Engineer: This site sets exposed acidic loop and strand residues beside a greasy helical face, so a binder has to satisfy both charge and shape. The target is a polymerase beta nucleotidyltransferase domain-containing protein from Candidatus Gottesmanbacteria, and the binder is an antibody Fv.

Target sequence: MVPISQEKIHDLCKKNDIAFLGVFGSAARDEYKGDSDVDLLVRYARPKGLFEHSGVALAFESLFGRKVDLVTDGALSKYIRTNVYRDLKPLYGKLQS

Starting design: VH: QVQLQQPGAELVKPGASVKLSCKASGYNFTSSRMHWVKQRPGRGLEWIGRINPRLLAAAYNEKFKSKATLQVDKPSSTAYMQLSSLTSEDSAVYYCARENRYKPDSLDYWGQGTTLTVSS VL: QAVVTQESALTTSPGETVTLTCRSSTGFGGAIHYINWVQEKPDHLFTGLIGGKNKKLPGVPARFSGSLIGDKAALTITGGQTEDEAIYFCALIGNFILVFGGGTKLTVL

A model of the two together, with the target as the first chain:
């Protein structure tokens, strides 16, 4: 995945109470095709409602110039969780408590 | 040819649960999201939720969080919605609709709907 | 939380141009990626017409077009036909939300 300005990523994460943001899937493996979603894992420092979460996803789509799939850690299916963590590349923060 | 096949009708008793199906064909099932929509006469369309079959991740309208559970079976290209603790307010037509994420972004194909009747 | 408002009913005649409008109480930014127009014909027959913000879907007749005028979305039928008598829903779609308008019943006399 082509890097985006780290300052812009940090500002957006800070503005939206994000504790951790990472990229996974084809974008993280550098196997990205131009019409594929960018898969992002997010952990918020404070609970977010569905509208707020959708707004955050839109903000990252604007920043990356591509469609995103923004998922919280708890929403991941156990069937893909191991693969997500294996491919995960942090963009902001750390997964530690 | 993209098709979403739903059973025409289901008859169930109050208090029971039902699992409505939507079998997809004619496209790569995991490349699109699937929405579920409720229609009652005079009440328009209500969004229930959607599921991403690739990530097995669902999102729900808050009104339906405790009523509906969305699932998929990738091998059969089938989406499911389970409705629990049925009441007469759940009698409606339920649609599945495909969200195409590209060329252009749209709810482009709809199932014919399942008419659910919750009889007392 | 968004409320999507559409005309409840409109009447037109064959050959006339009619415009249906769609307005969101929260606007078309924030959580909204795109705007959809969907046609419902008798016996629960739903067909997508417009996707993205104003892009006609493949196979939709040329007389249908979508637009975003300021903060209002519109569906225009240029030279309407009797078969266009239907209910038209505007749908606002974000990454994790979908909100339907109340629908516009179009009568073609």

Analyst: Every structure and binding outcome here is computed, not measured. H: and L: mark the binder's heavy and light chains, each numbered sequentially, and residues without a prefix belong to the target.

Engineer: The first round is H:R33N, in CDR-H1. What does it do to binding?

Analyst: The prediction is unfavourable: binding suffers. H:R33 forms a salt bridge with D69, on a target strand. The asparagine variant has no reliable pose, so I can only infer that it is too short to reach that carboxylate. The starting design remains the current lead.

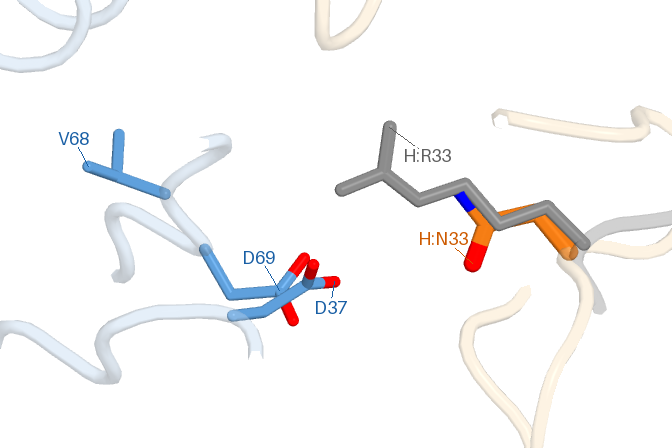
H:R33N near target D37, V68 and D69, with the old side chain gray, the new one orange and target residues blue. Each close-up shows one of several predicted models, with close polar atoms joined by dashes; the text counts only contacts that most of the models share.

Engineer: Would H:N28T, in the same loop, compromise the hold on the target?

Analyst: Unlikely; the predicted hold stays about the same. Neither side chain makes lasting contact with the target. Elsewhere, H:Y102 stops packing against D35 and L:F96 against L50, at no evident cost. The swap is not kept.

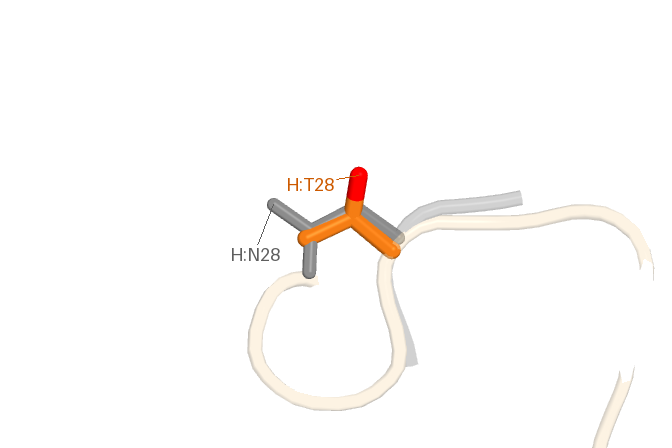
H:N28T, with no target residue near enough to draw.

Engineer: Should L:A31Q, in CDR-L1, count as a gain of binding?

Analyst: No, it is predicted to be neutral. Alanine only grazes L58, while the longer glutamine lies against G55 on the helical face. That contact seems to add little, and alanine stays.

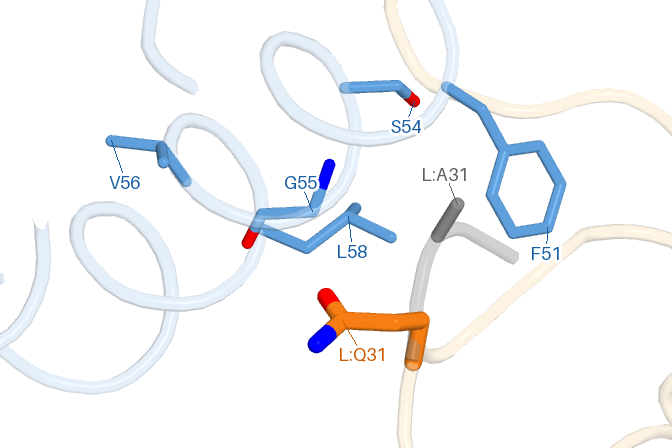
L:A31Q beside target F51, S54, G55 and L58.

Engineer: How would you characterise H:A58T, in CDR-H2?

Analyst: Neutral: modelled binding is essentially unaltered. Neither residue engages the target consistently. L:A31 picks up packing with F51 and a backbone hydrogen bond to S54, but the current lead stands.

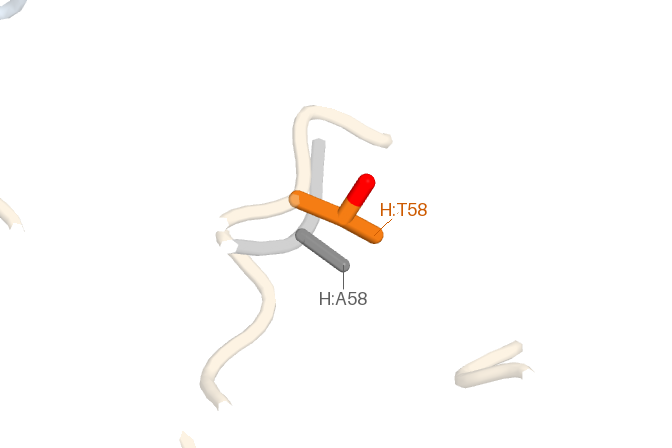
H:A58T, with no target residue within drawing range.

Engineer: Is L:I32V, in CDR-L1, likely to loosen the grip?

Analyst: No, the computed grip is much the same. Isoleucine skims L58, whereas the smaller valine settles against it. L:T26 also meets F51, while L:F96 loses L50. These hydrophobic changes may simply offset each other, and the swap is dropped.

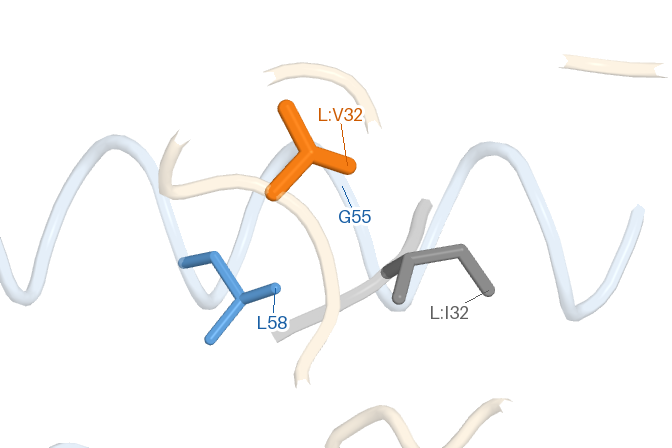
L:I32V near target G55 and L58, with the old binder laid onto the new pose.

Engineer: Does H:Y102H, in CDR-H3, gain binding?

Analyst: No, the prediction is neutral. Tyrosine hydrogen-bonds to D37 and the backbone of D35, and rests against D35 and K67. Histidine holds none of these, which suggests that these loop contacts contribute less than they appear to. Tyrosine stays.

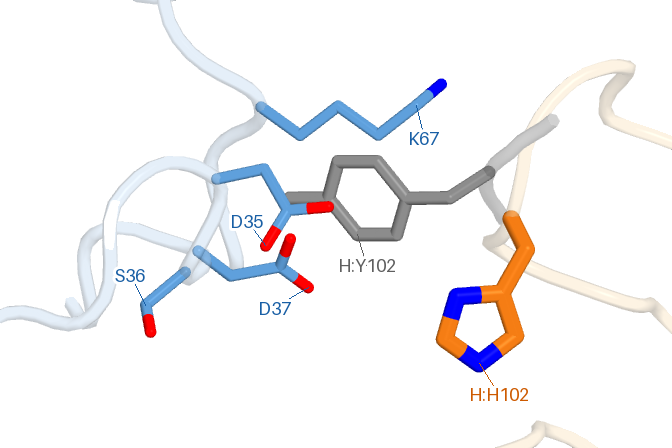
H:Y102H beside target D35, S36, D37 and K67.

Engineer: What is the effect of L:H33Y, in CDR-L1?

Analyst: Predicted binding is about unchanged. Histidine brushes L58, while tyrosine packs against F51, as L:I32 now does too. Meanwhile H:R101 loses its packing with K67. An aromatic partner is reasonable chemistry for F51, but it brings no net benefit and is not adopted.

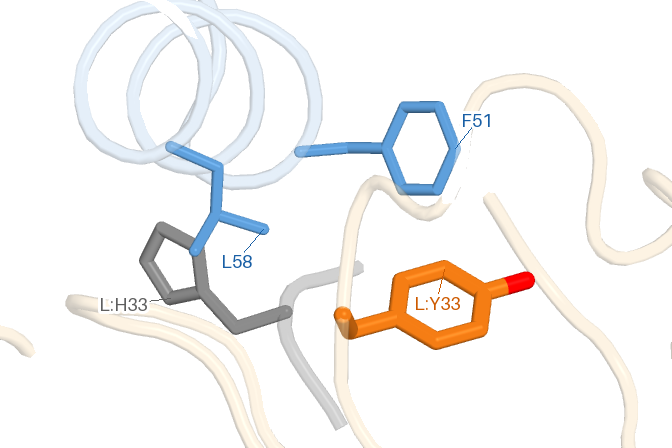
L:H33Y near target F51 and L58, with the old binder laid onto the new pose.

Engineer: Would H:L55F, in CDR-H2, compromise the hold?

Analyst: Yes, the hold is predicted to weaken. Leucine fits against D69 and I80. With phenylalanine, the complex has no dependable pose from which to read contacts. Plausibly the larger, rigid ring cannot fit where the branched chain does, so leucine stays.

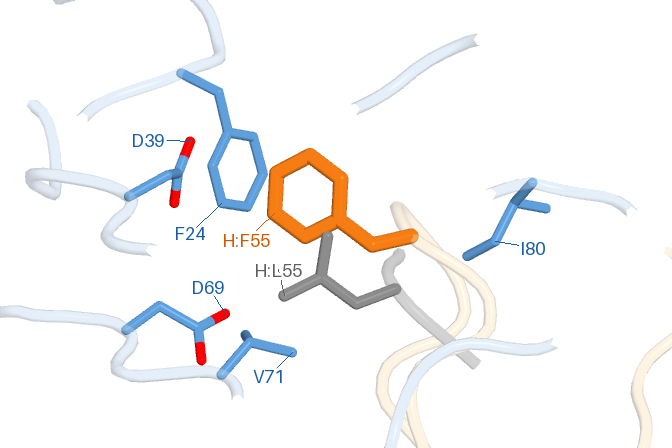
H:L55F among target F24, D39, D69, V71 and I80.

Engineer: Should L:F96S, in CDR-L3, be considered a gain-of-binding variant?

Analyst: Yes, it gains predicted binding and becomes the current lead. Phenylalanine lies against L50, H53, S54 and L70, with its backbone hydrogen-bonded to S54. Serine keeps only that bond. L:T26 and L:A31 now pack against F51, while H:Y102 comes off K67. Perhaps removing the ring lets the light chain sit more comfortably on the helix.

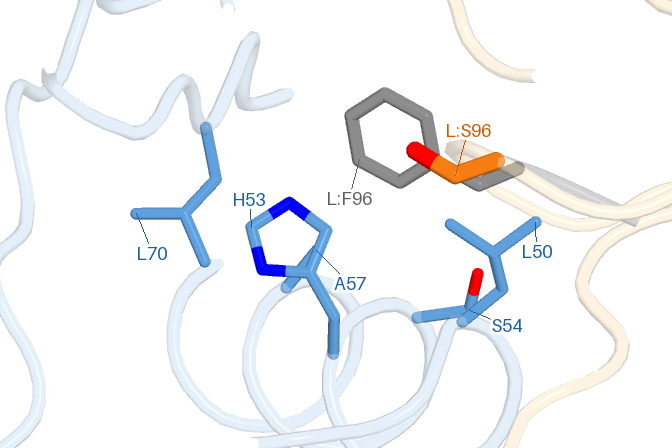
L:F96S beside target L50, H53, S54, A57 and L70.

Engineer: How does H:R33Y affect binding?

Analyst: Favourably: modelled binding improves, and the swap joins L:F96S in the current lead. The salt bridge with D69 becomes a hydrogen bond from tyrosine. Given the asparagine result, I infer that reach matters more here than charge.

The backbone bond to S54 also passes from L:S96 to L:A31 and L:N95. The gain comes even though L:T26 leaves F51 and H:R101 sits near the like-charged K67.

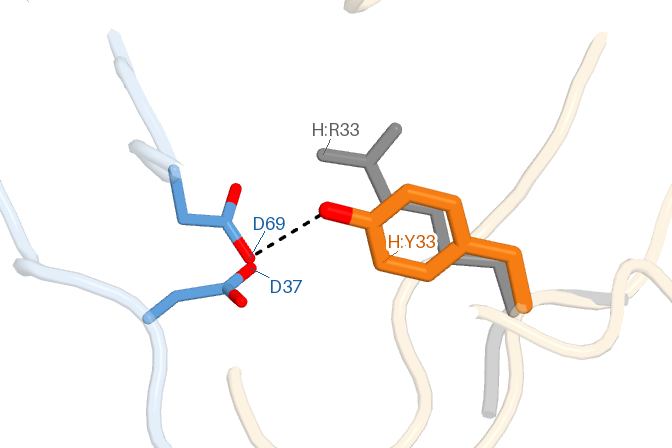
H:R33Y facing target D37 and D69.

Engineer: Would L:I97F, in CDR-L3, weaken the hold?

Analyst: Probably not; the predicted hold barely moves. Isoleucine touches F51, and phenylalanine extends across L50 and S54 as well. Around it, L:T26 replaces L:A2 against F51, L:S96 takes over from L:A31 in bonding to S54, and H:R101 eases away from the charge of K67. This looks like a rearrangement with no net profit, and isoleucine stays.

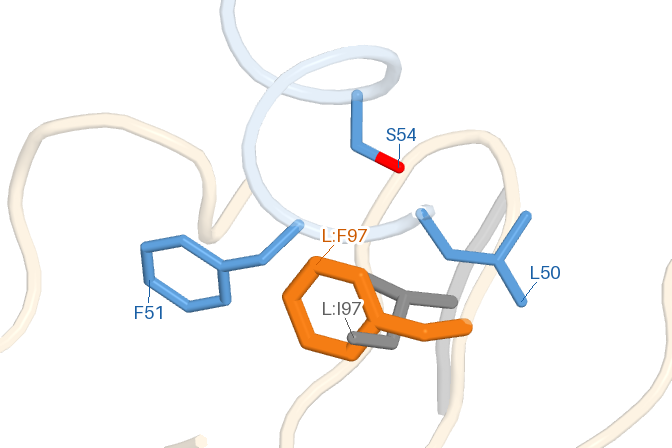
L:I97F against target L50, F51 and S54.

Engineer: Is H:Y102A a gain?

Analyst: No, computed binding is neutral. In the current lead, tyrosine only skirts D35 and S36, and alanine makes no stable contact. As with histidine, the ring seems dispensable in this setting, but removing it earns nothing, so it remains.

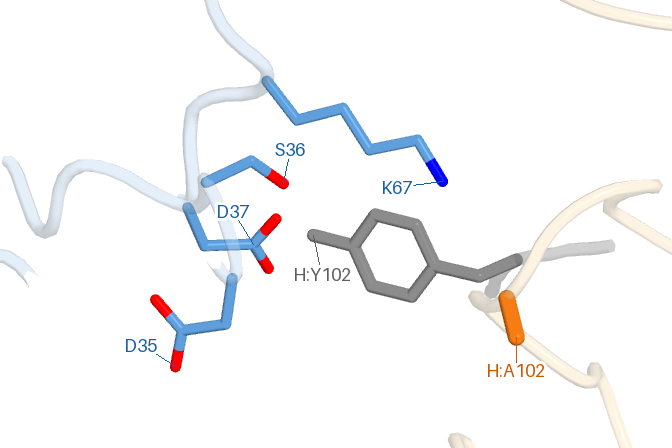
H:Y102A near target D35, S36, D37 and K67.

Engineer: How would you characterise L:N95H, in CDR-L3?

Analyst: Favourable: predicted binding improves, and this becomes the current lead. Asparagine packs against S54 and A57, and hydrogen-bonds to S54, E61 and the backbone of V68. Histidine gives up those bonds but keeps the packing, extends it to D69 and L70, and bonds to the backbone of L70. A flat, polar ring seems to suit this junction of helix and strand.

Other changes may contribute: H:A59 meets L50, H:Y102 bonds to the backbone of D37, and L:S96 regains S54. L:A2 loses F51, and L:A31 its bond to S54.

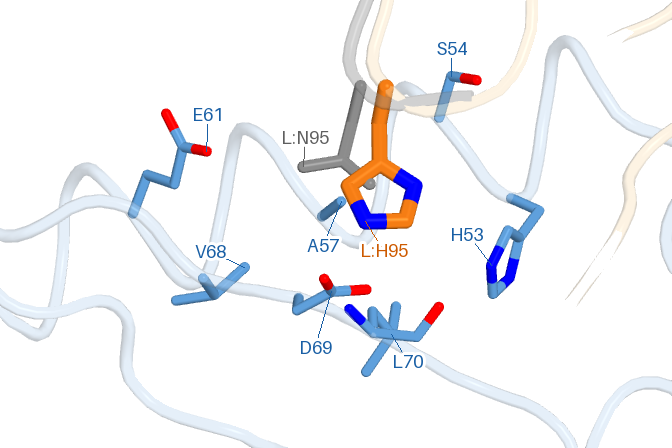
L:N95H among target S54, A57, E61, V68, D69 and L70.

Engineer: With that histidine in place, would L:I97F compromise the hold?

Analyst: Unlikely; the modelled hold is again about the same. Phenylalanine adds L50 and S54 to the F51 contact that isoleucine already makes, and L:T26 reaches F51. The extra hydrophobic surface appears unnecessary, so the swap is left out.

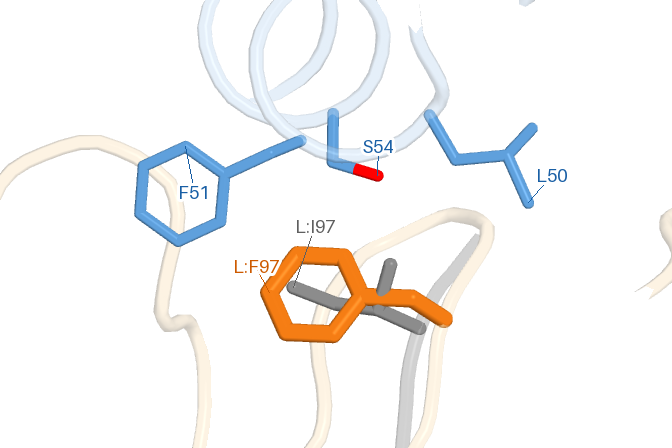
L:I97F beside target L50, F51 and S54.

Engineer: Does H:A58T gain binding on the current lead?

Analyst: No, it is predicted to be neutral. Alanine now lightly touches A75, and the threonine variant forms a backbone-to-backbone hydrogen bond with it. That bond does not directly use the new side chain and brings no apparent advantage. Alanine stays.

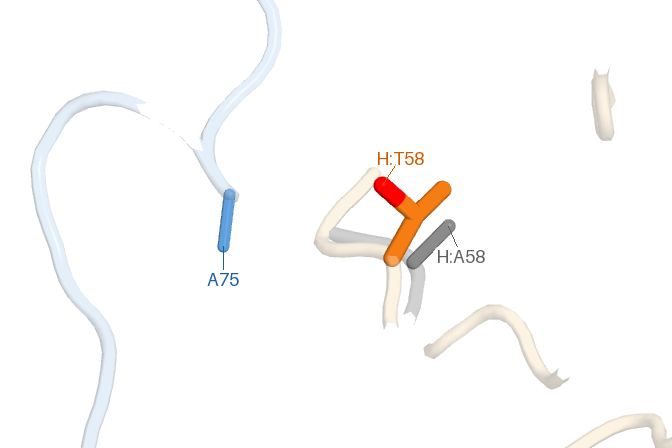
H:A58T next to target A75.

Engineer: Which design comes out best overall?

Analyst: The one carrying L:F96S, H:R33Y and L:N95H. It is predicted to bind far better than the start, though confidence in its interface is only moderate.

Final design: VH: QVQLQQPGAELVKPGASVKLSCKASGYNFTSSYMHWVKQRPGRGLEWIGRINPRLLAAAYNEKFKSKATLQVDKPSSTAYMQLSSLTSEDSAVYYCARENRYKPDSLDYWGQGTTLTVSS VL: QAVVTQESALTTSPGETVTLTCRSSTGFGGAIHYINWVQEKPDHLFTGLIGGKNKKLPGVPARFSGSLIGDKAALTITGGQTEDEAIYFCALIGHSILVFGGGTKLTVL

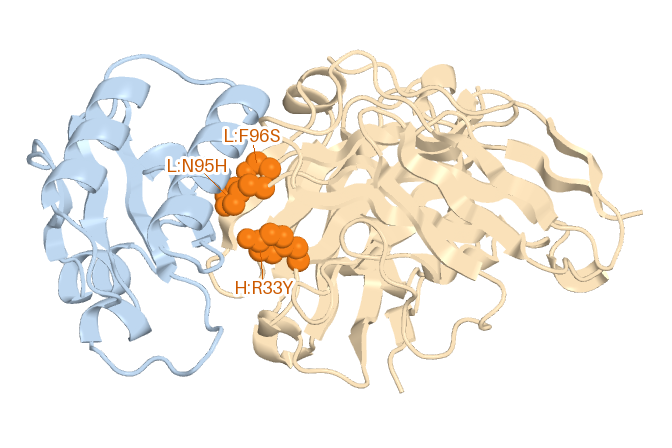
The whole final complex, with the target pale blue, the binder pale orange and side chains that differ from the start as orange spheres.

Engineer: So what does this target want from a binder?

Analyst: The predictions favour polar partners around its acidic residues. H:Y33 and H:N52 hydrogen-bond to D69, H:R54 forms salt bridges with D39 and D69, H:R101 pairs with D37, and H:D105 with K67. Of these positions only H:33 is varied, and it seems to need a long hydrogen-bond donor, charged or not.

For packing, they favour leucine at H:55 against F24 and I80, a polar ring at L:95 between helix and strand, and a small residue at L:96 whose backbone bonds to S54. H:W47 and H:A59 cover L50, while L:A31 and L:I97 cover F51.

They argue against a short side chain at H:33 and phenylalanine at H:55 or L:96. The swaps at H:28, H:58, H:102, L:97 and in CDR-L1 change little, so a richer set of contacts does not by itself mean stronger predicted binding.